# Varying a minibinder against a methyltransferase domain protein

Our target was a methyltransferase type 11 domain-containing protein from Alphaproteobacteria.

Target sequence: MRPDVIDLRKFYHTRLGVAVRKALVRKIRHIWPDISNFRLLGLGYATPYLYPFRSETERAIALMPAQQGVIHWPHGGPSLVGLCDEAGLPLADSSIDRVILVHGLENTRVADDMLQEIWRILTSSGKLLVVVPGRRGMWSRLENTPFGYGYPYSDRQLRRVLQTNMFTYGEVHGALYFPPSGTRINLRLAQFLENLGEKWWPLFSGVRFIEAEKQIYAIPEVPQKRKRLRPVIAPAARPIGANTTGAEKLNRSRIDK

Starting minibinder: SAEMELPVRITEKPSRLVLAFELDGQDVLVELTMRRDGDVYVVSARNAPGSERLVDHVEVAVGDEPFQTLPINTTIESPASDSDNQTLRVRVLG

Here is the predicted structure of the unmutated complex.
Amino acid sequence: MRPDVIDLRKFYHTRLGVAVRKALVRKIRHIWPDISNFRLLGLGYATPYLYPFRSETERAIALMPAQQGVIHWPHGGPSLVGLCDEAGLPLADSSIDRVILVHGLENTRVADDMLQEIWRILTSSGKLLVVVPGRRGMWSRLENTPFGYGYPYSDRQLRRVLQTNMFTYGEVHGALYFPPSGTRINLRLAQFLENLGEKWWPLFSGVRFIEAEKQIYAIPEVPQKRKRLRPVIAPAARPIGANTTGAEKLNRSRIDK
Amino acid sequence: SAEMELPVRITEKPSRLVLAFELDGQDVLVELTMRRDGDVYVVSARNAPGSERLVDHVEVAVGDEPFQTLPINTTIESPASDSDNQTLRVRVLG
């Protein structure tokens, strides 16, 4: 089962959840050291990761998938959160500079549609940061955290789904090398374990990060296999000079008429 | 009162957006349905499931148009432009 919005909020208020947020924010900041004056979208359950960037960005908005549910964010101010169908984002073309997708891609049944919509709303120089549970880490194997749910992408699968949906991608990064335990000793050693795991066991992270950019100009990688092999549309015997002045046929969309 | 502004895309295919507001410490969830119908945008609103506080209306402005009052469970029309991409402003009054 996937976590709902209440379960997600509850997790991020635990001591373990705070340690998770700190570790992931540190990694996000490493990947994006400065996003001043950008329009930022958090998709999925991303609000814990938007807070550090709210004051530097022109605008930070959260959209939560309908099946997850929505809660107000931020507390005590104008709402910057909404509920949407992740397969049809209601946002304008080329209106967002940065997208953080967390607790989203692994939990959706329409990943291709979601990524295509993210592509549409990103500016030409915009970037997507995808965060998913790591297949080889301990966190995806245990259901005691939200990172134990959803489809556990491998790095190869993550790259493939991005490339199939017109993204180019960078390096895959990892975080959450410490165990999914709320014990005081584990949390005290978290940064040490992060440094150790990243150096010696990079594939065994609890989460995987990948940054992606729009592929605006597509060139076939295997041209001979990409040729149009089949359909022949029979040419309509139409005069090109069809009248476009004054005799235009009216739209006949009647209600059941 | 609470207000939200979003860059939206309004096409002939209806789209649904639930906006979350806060009034006096209570969550207000409003579902908007938007579509283009020829030379107008058609916008309707209702209180969404899970809203702590219900409202009777919202105020909506599409693009450069002034705010219009949109009573819950009704529909308004706003002049459409050539573009599907618009700025939507929505506010809820206490």

All structures and binding effects here, however plausible, were computed rather than measured.

## 1. M4F and D27P

We began with the starting design as our template, the best design so far. Its Met4, on the first strand, rested against target Ser79, while its Asp27 grazed target His72. Computed binding with M4F and D27P was essentially unaltered, so the template stayed.

Phe4 reached target Leu80 as well as Ser79, and Pro27 made no lasting contact. Perhaps neither change mattered much, or perhaps they cancelled.

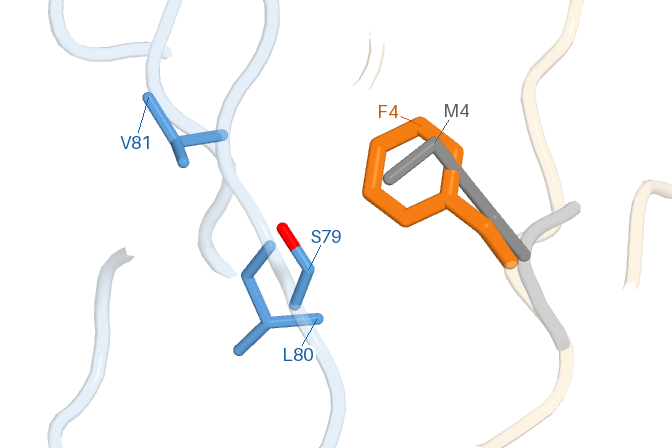
M4F beside target Ser79, Leu80 and Val81, with the old side chain gray, the new one orange and target residues blue. In every panel, a dashed line is a polar contact in that particular model; only those that persist from model to model count as bonds in the text.

## 2. T11D and L93D

Next came aspartates for the binder's Thr11 and Leu93, loop residues with no steady hold on the target. Predicted affinity turned out higher, and this variant became the template.

Neither aspartate engaged the target, so contacts did not explain the gain.

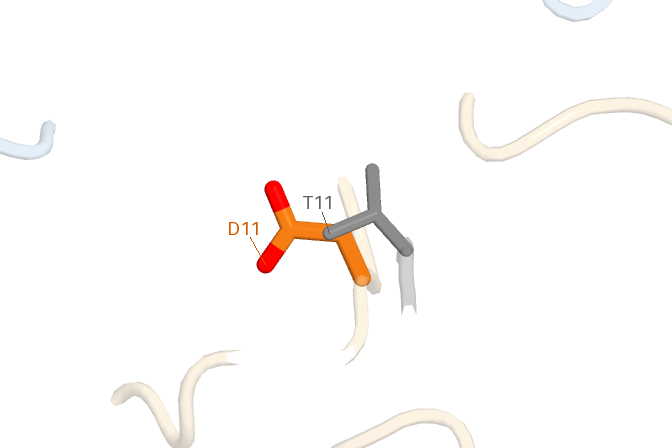
T11D, with no target residue near enough to draw.

## 3. L6I and G94D

Binder Leu6, on the first strand, brushed target Leu91, while the terminal Gly94 had no regular partner. L6I with G94D was predicted to make a looser binder, and both were dropped.

Ile6 actually packed against target Ile61 and Leu91, while Asp94 stayed free. Extra packing, then, was no guarantee of a better design.

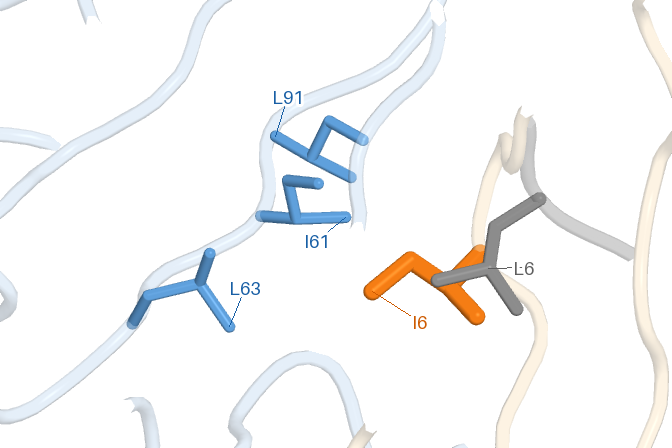
L6I with target Ile61, Leu63 and Leu91.

## 4. R9D and D82E

Binder Arg9 shared a backbone hydrogen bond with target Pro90, formed a salt bridge with target Asp93 and lay against the like-charged target Arg120. Binder Asp82 sat in a loop outside the interface. With R9D and D82E, modelled binding deteriorated sharply, and we kept the template.

No reliable bound structure emerged. Reversing the charge at position 9 plausibly turned attraction to target Asp93 into repulsion, though D82E could have contributed.

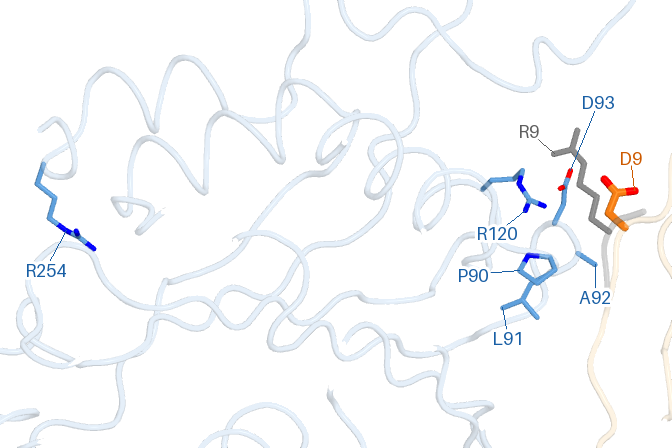
R9D amid target Pro90, Leu91, Ala92, Asp93 and Arg120.

## 5. E65G, D93V and G94D

These mutations fell on the binder's Glu65, Asp93 and Gly94, loop residues without stable target contacts. The computed verdict was destabilizing for binding, and none was kept.

The new residues did not engage the target either, but the binder shifted and its Leu29 met target Val70. G94D had now appeared in two losing variants, which made it a suspect, although it was never tested alone.

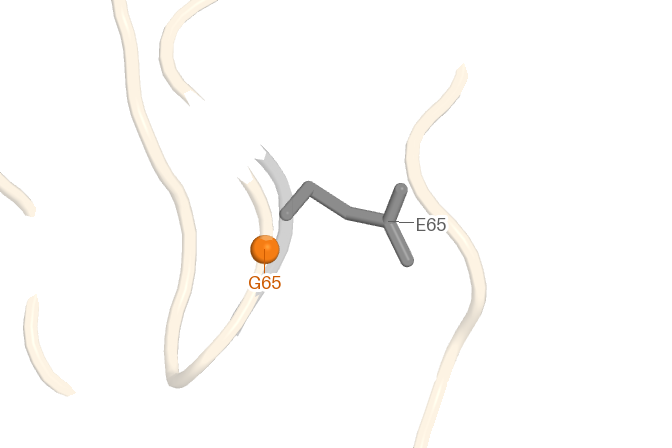
E65G, with no target residue in drawing range.

## 6. A20N, S83Q and N85R

Binder Ala20, on the second strand, hydrogen-bonded through its backbone to target Ser79. Binder Asn85, on the eighth strand, nestled against target Ala92 and Asp93 and hydrogen-bonded to the latter, while loop residue Ser83 had no steady partner. For the three mutations together, the calculation gave far weaker binding, and the template stood.

The binder could not be placed with confidence. Larger side chains at 20 or 85 may have crowded those hydrogen bonds.

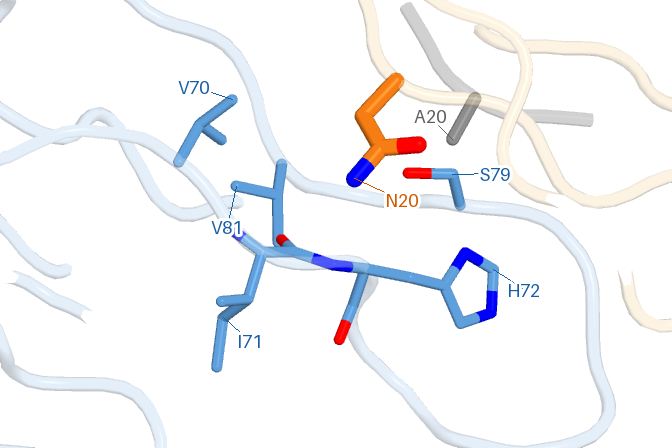
A20N near target Val70, Ile71, His72, Ser79 and Val81.

## 7. T33V and P49A

What about the binder's Thr33, on the third strand, and Pro49, in a loop? Neither touched the target consistently. Predicted affinity following T33V and P49A turned out about the same, so the template remained.

Val33 and Ala49 also stayed out of the interface, probably why they mattered so little.

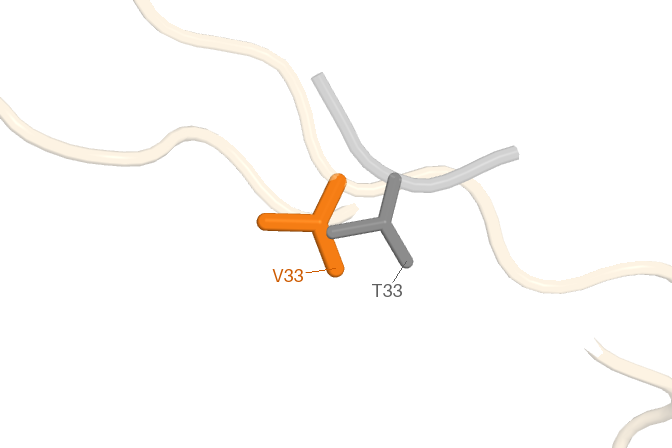
T33V, with no target residue close enough to show.

## 8. R9I and S83A

Here binder Arg9, the salt-bridge partner of target Asp93, became isoleucine, and the unengaged Ser83 became alanine. The pair was predicted to make a much looser binder and was discarded.

There was no trustworthy complex to inspect. Isoleucine brought no negative charge, which suggested that simply losing arginine's reach and positive charge was costly.

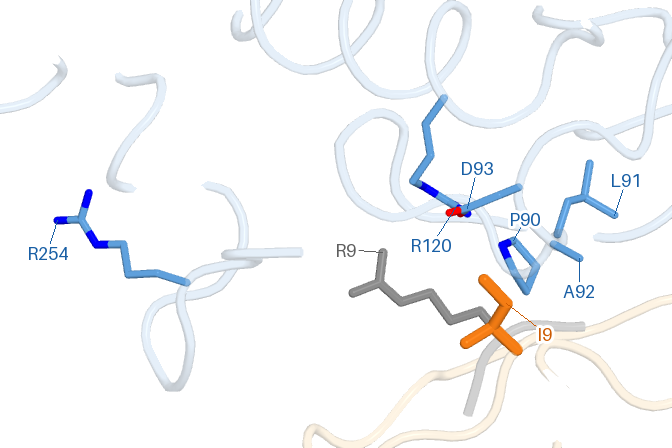
R9I with target Pro90, Leu91, Ala92, Asp93 and Arg120.

## 9. V8M and N85Y

Binder Val8, on the first strand, skimmed target Pro90, Leu91 and Ala92, while Asn85 held on to target Ala92 and Asp93. With V8M and N85Y, computed binding fell far below that of the template, which we retained.

The bound arrangement was uncertain. Tyrosine may have been too bulky for asparagine's polar niche, but Met8 could have shared the blame.

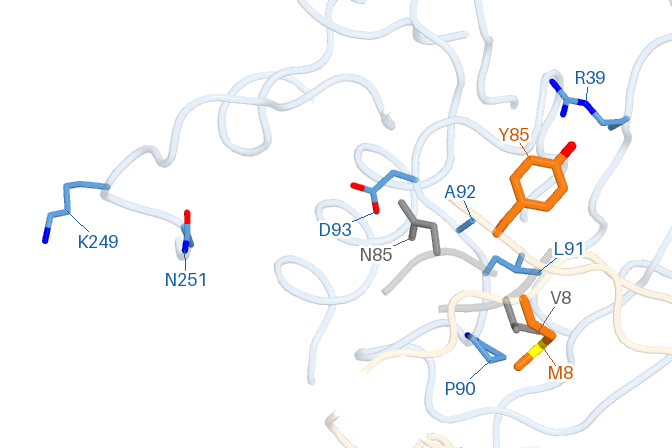
N85Y and V8M with target residues including Pro90, Leu91, Ala92 and Asp93.

## 10. E12D, L54A and I76S

This variant shortened the binder's Glu12 and Leu54, in loops, and Ile76, on the seventh strand. None had a persistent target contact. The predicted verdict was stabilizing for binding, and all three mutations entered the template.

The replacements made no lasting contacts either, so any benefit was presumably indirect.

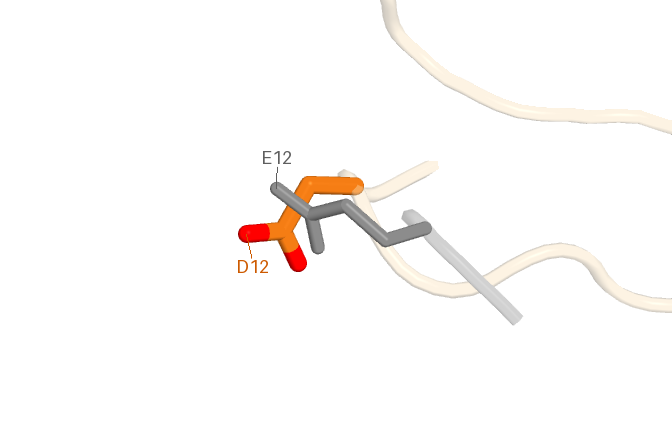
E12D, with no target residue near enough to appear.

## 11. F21S and L29H

Binder Phe21, on the second strand, leaned on target Ser79, and Leu29, on the third, on target Val70. Computed binding with F21S and L29H was tighter, giving us a new template.

Ser21 only grazed target His72 and Ser79, and His29 just brushed Val70, but binder Leu6 gained packing against target Ile61. Easing contact in one place may have let the first strand settle in another.

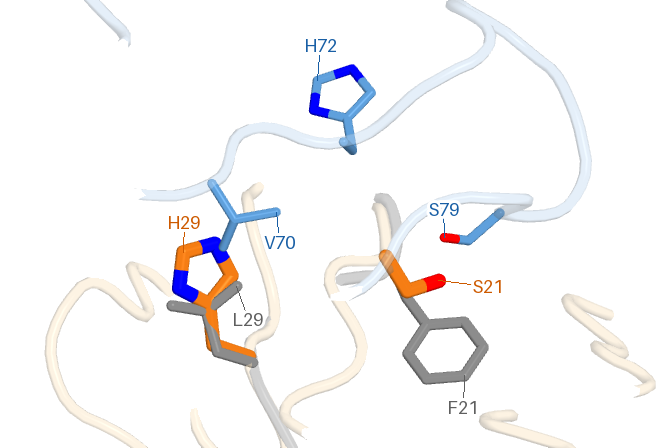
F21S and L29H beside target Val70, His72 and Ser79.

## 12. R9L and N85K

Both of these binder residues met target Asp93, Arg9 through its salt bridge and Asn85 through packing and a hydrogen bond to the backbone. Expected affinity following R9L and N85K turned out far lower, and neither was adopted.

No dependable pose was found. Leucine could not form a salt bridge, and a lysine at 85 apparently did not make up for it. Every replacement tried at either position had accompanied a large loss, though always alongside other mutations.

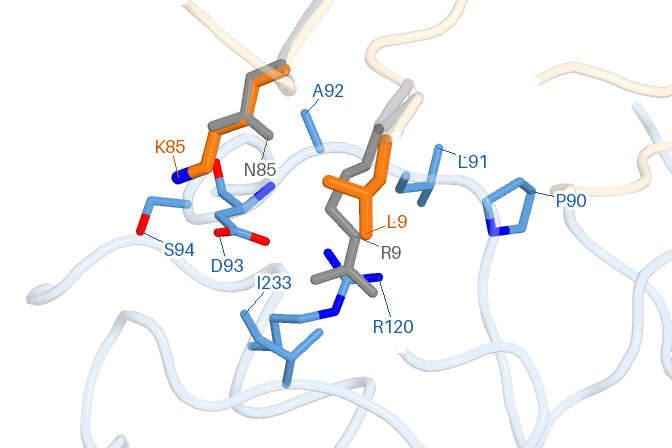
R9L and N85K laid onto the earlier design's pose, near target Pro90, Ala92, Asp93 and Arg120.

## 13. L19M and T74S

Binder Leu19, on the second strand, lightly touched target Val81 and Gly82, while Thr74, on the seventh, lay outside the interface. L19M with T74S was predicted to make a tighter binder, and both were carried forward.

The pose shifted, with Met19 lying against target Ser79 and Ser74 still unengaged. Binder Glu3 gained a backbone hydrogen bond with target Ser79, Glu5 met target Arg59, and Leu6 traded target Ile61 for Leu91. Flexible methionine may have allowed this reseating, though its effect was not separated from that of T74S.

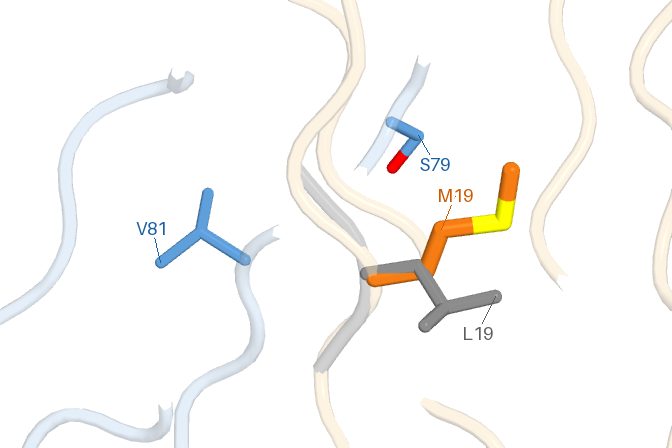
L19M near target Ser79 and Val81, with the old binder laid onto the new pose.

## 14. D12R and V18R

Binder Val18, on the second strand, both packed against target Leu83 and paired with its backbone. Loop residue Asp12 had no steady partner. With arginine at both positions, predicted binding deteriorated severely, and the template stayed.

The model offered no convincing placement. A long, charged side chain probably suited the hydrophobic Leu83 poorly, although the charge reversal at 12 may also have hurt.

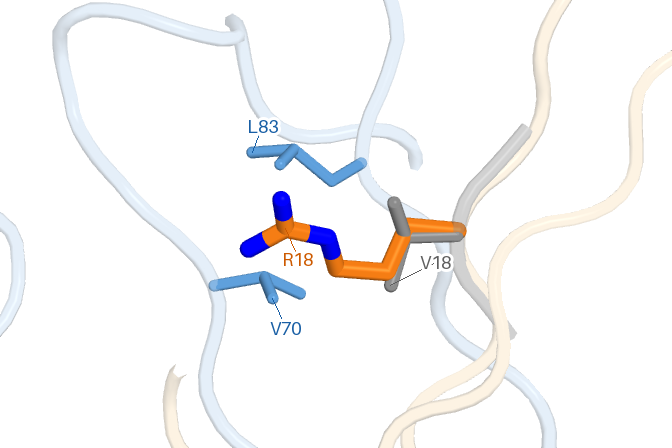
V18R laid onto the earlier design's pose, beside target Val70 and Leu83.

## 15. M4F and D82P

Binder Met4 now rested on target Ser79 and Val81, while the loop's Asp82 remained out of contact. For M4F with D82P, the computed verdict was strongly destabilizing for binding, and both were set aside.

Phe4 added target Leu80, but the binder moved, losing Met19's packing on target Ser79 and Glu22's hydrogen bond to the backbone of target Gly76. M4F had been tolerated in the first variant, so perhaps proline strained its loop, or the reseated strand no longer had room for a ring.

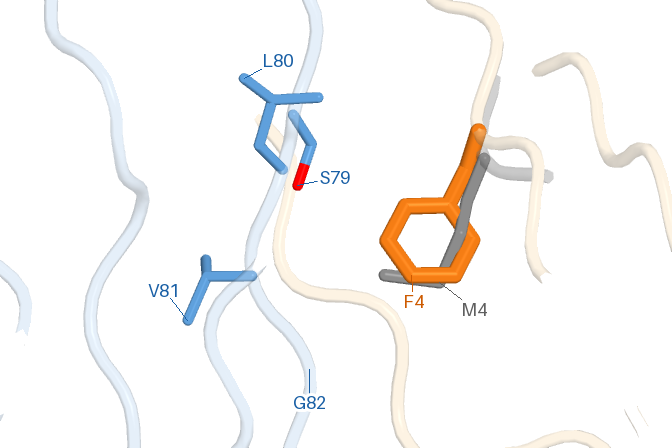
M4F with target Ser79, Leu80, Val81 and Gly82.

## 16. E3A and M19G

Binder Glu3 and Met19 both met target Ser79, the former backbone to backbone and the latter by packing. Computed binding with E3A and M19G was far weaker, leaving the template in place.

No well-defined complex resulted. Alanine could in principle have kept a backbone bond, so glycine seemed the likelier culprit, removing a side chain and perhaps loosening the strand.

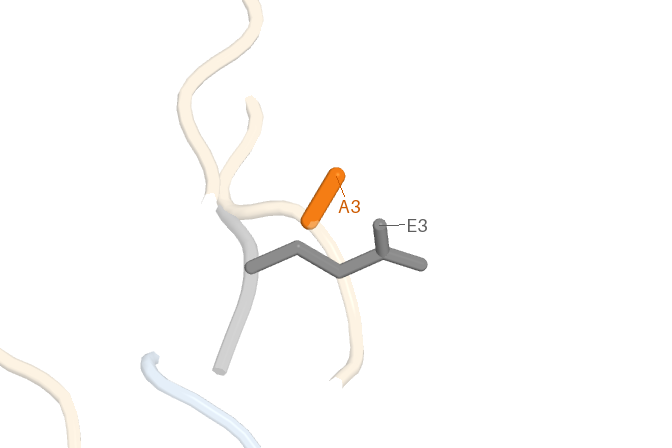
E3A laid onto the earlier design's pose, with no target residue close enough to draw.

## What the predictions favored

The best design was variant 13, which carried T11D, E12D, L19M, F21S, L29H, L54A, T74S, I76S and L93D. It was predicted to bind far better than the start, with a confidently modelled interface.

Final sequence: SAEMELPVRIDDKPSRLVMASELDGQDVHVELTMRRDGDVYVVSARNAPGSERAVDHVEVAVGDEPFQTLPINSTSESPASDSDNQTLRVRVDG

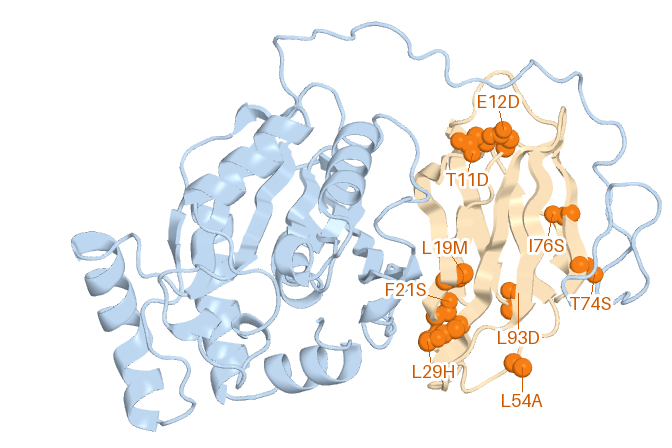
The final complex, with the target pale blue, the binder pale orange and side chains that differ from the start as orange spheres.

So what did this target want? The predictions favored binder strands that hydrogen-bonded to its backbone: Glu3 to target Ser79, Pro7 to Ala92, Arg9 to Pro90, Val18 to Leu83, and Ala20 to Val81. Nonpolar packing came from the binder's Met4, Leu6, Pro7, Leu17, Val18 and Met19. Its Glu5 and Arg9 formed salt bridges with target Arg59 and Asp93, while its Ser21, Glu22 and Asn85 added hydrogen bonds.

Because mutations came in groups, preferences at single positions remained inferences. They pointed to arginine at 9, a compact hydrophobic residue at 18, methionine at 19, small residues at 20 and 21, and asparagine at 85. The things to avoid were acidic or aliphatic residues at 9, a long charged side chain at 18, glycine at 19, and added bulk at 20 or 85.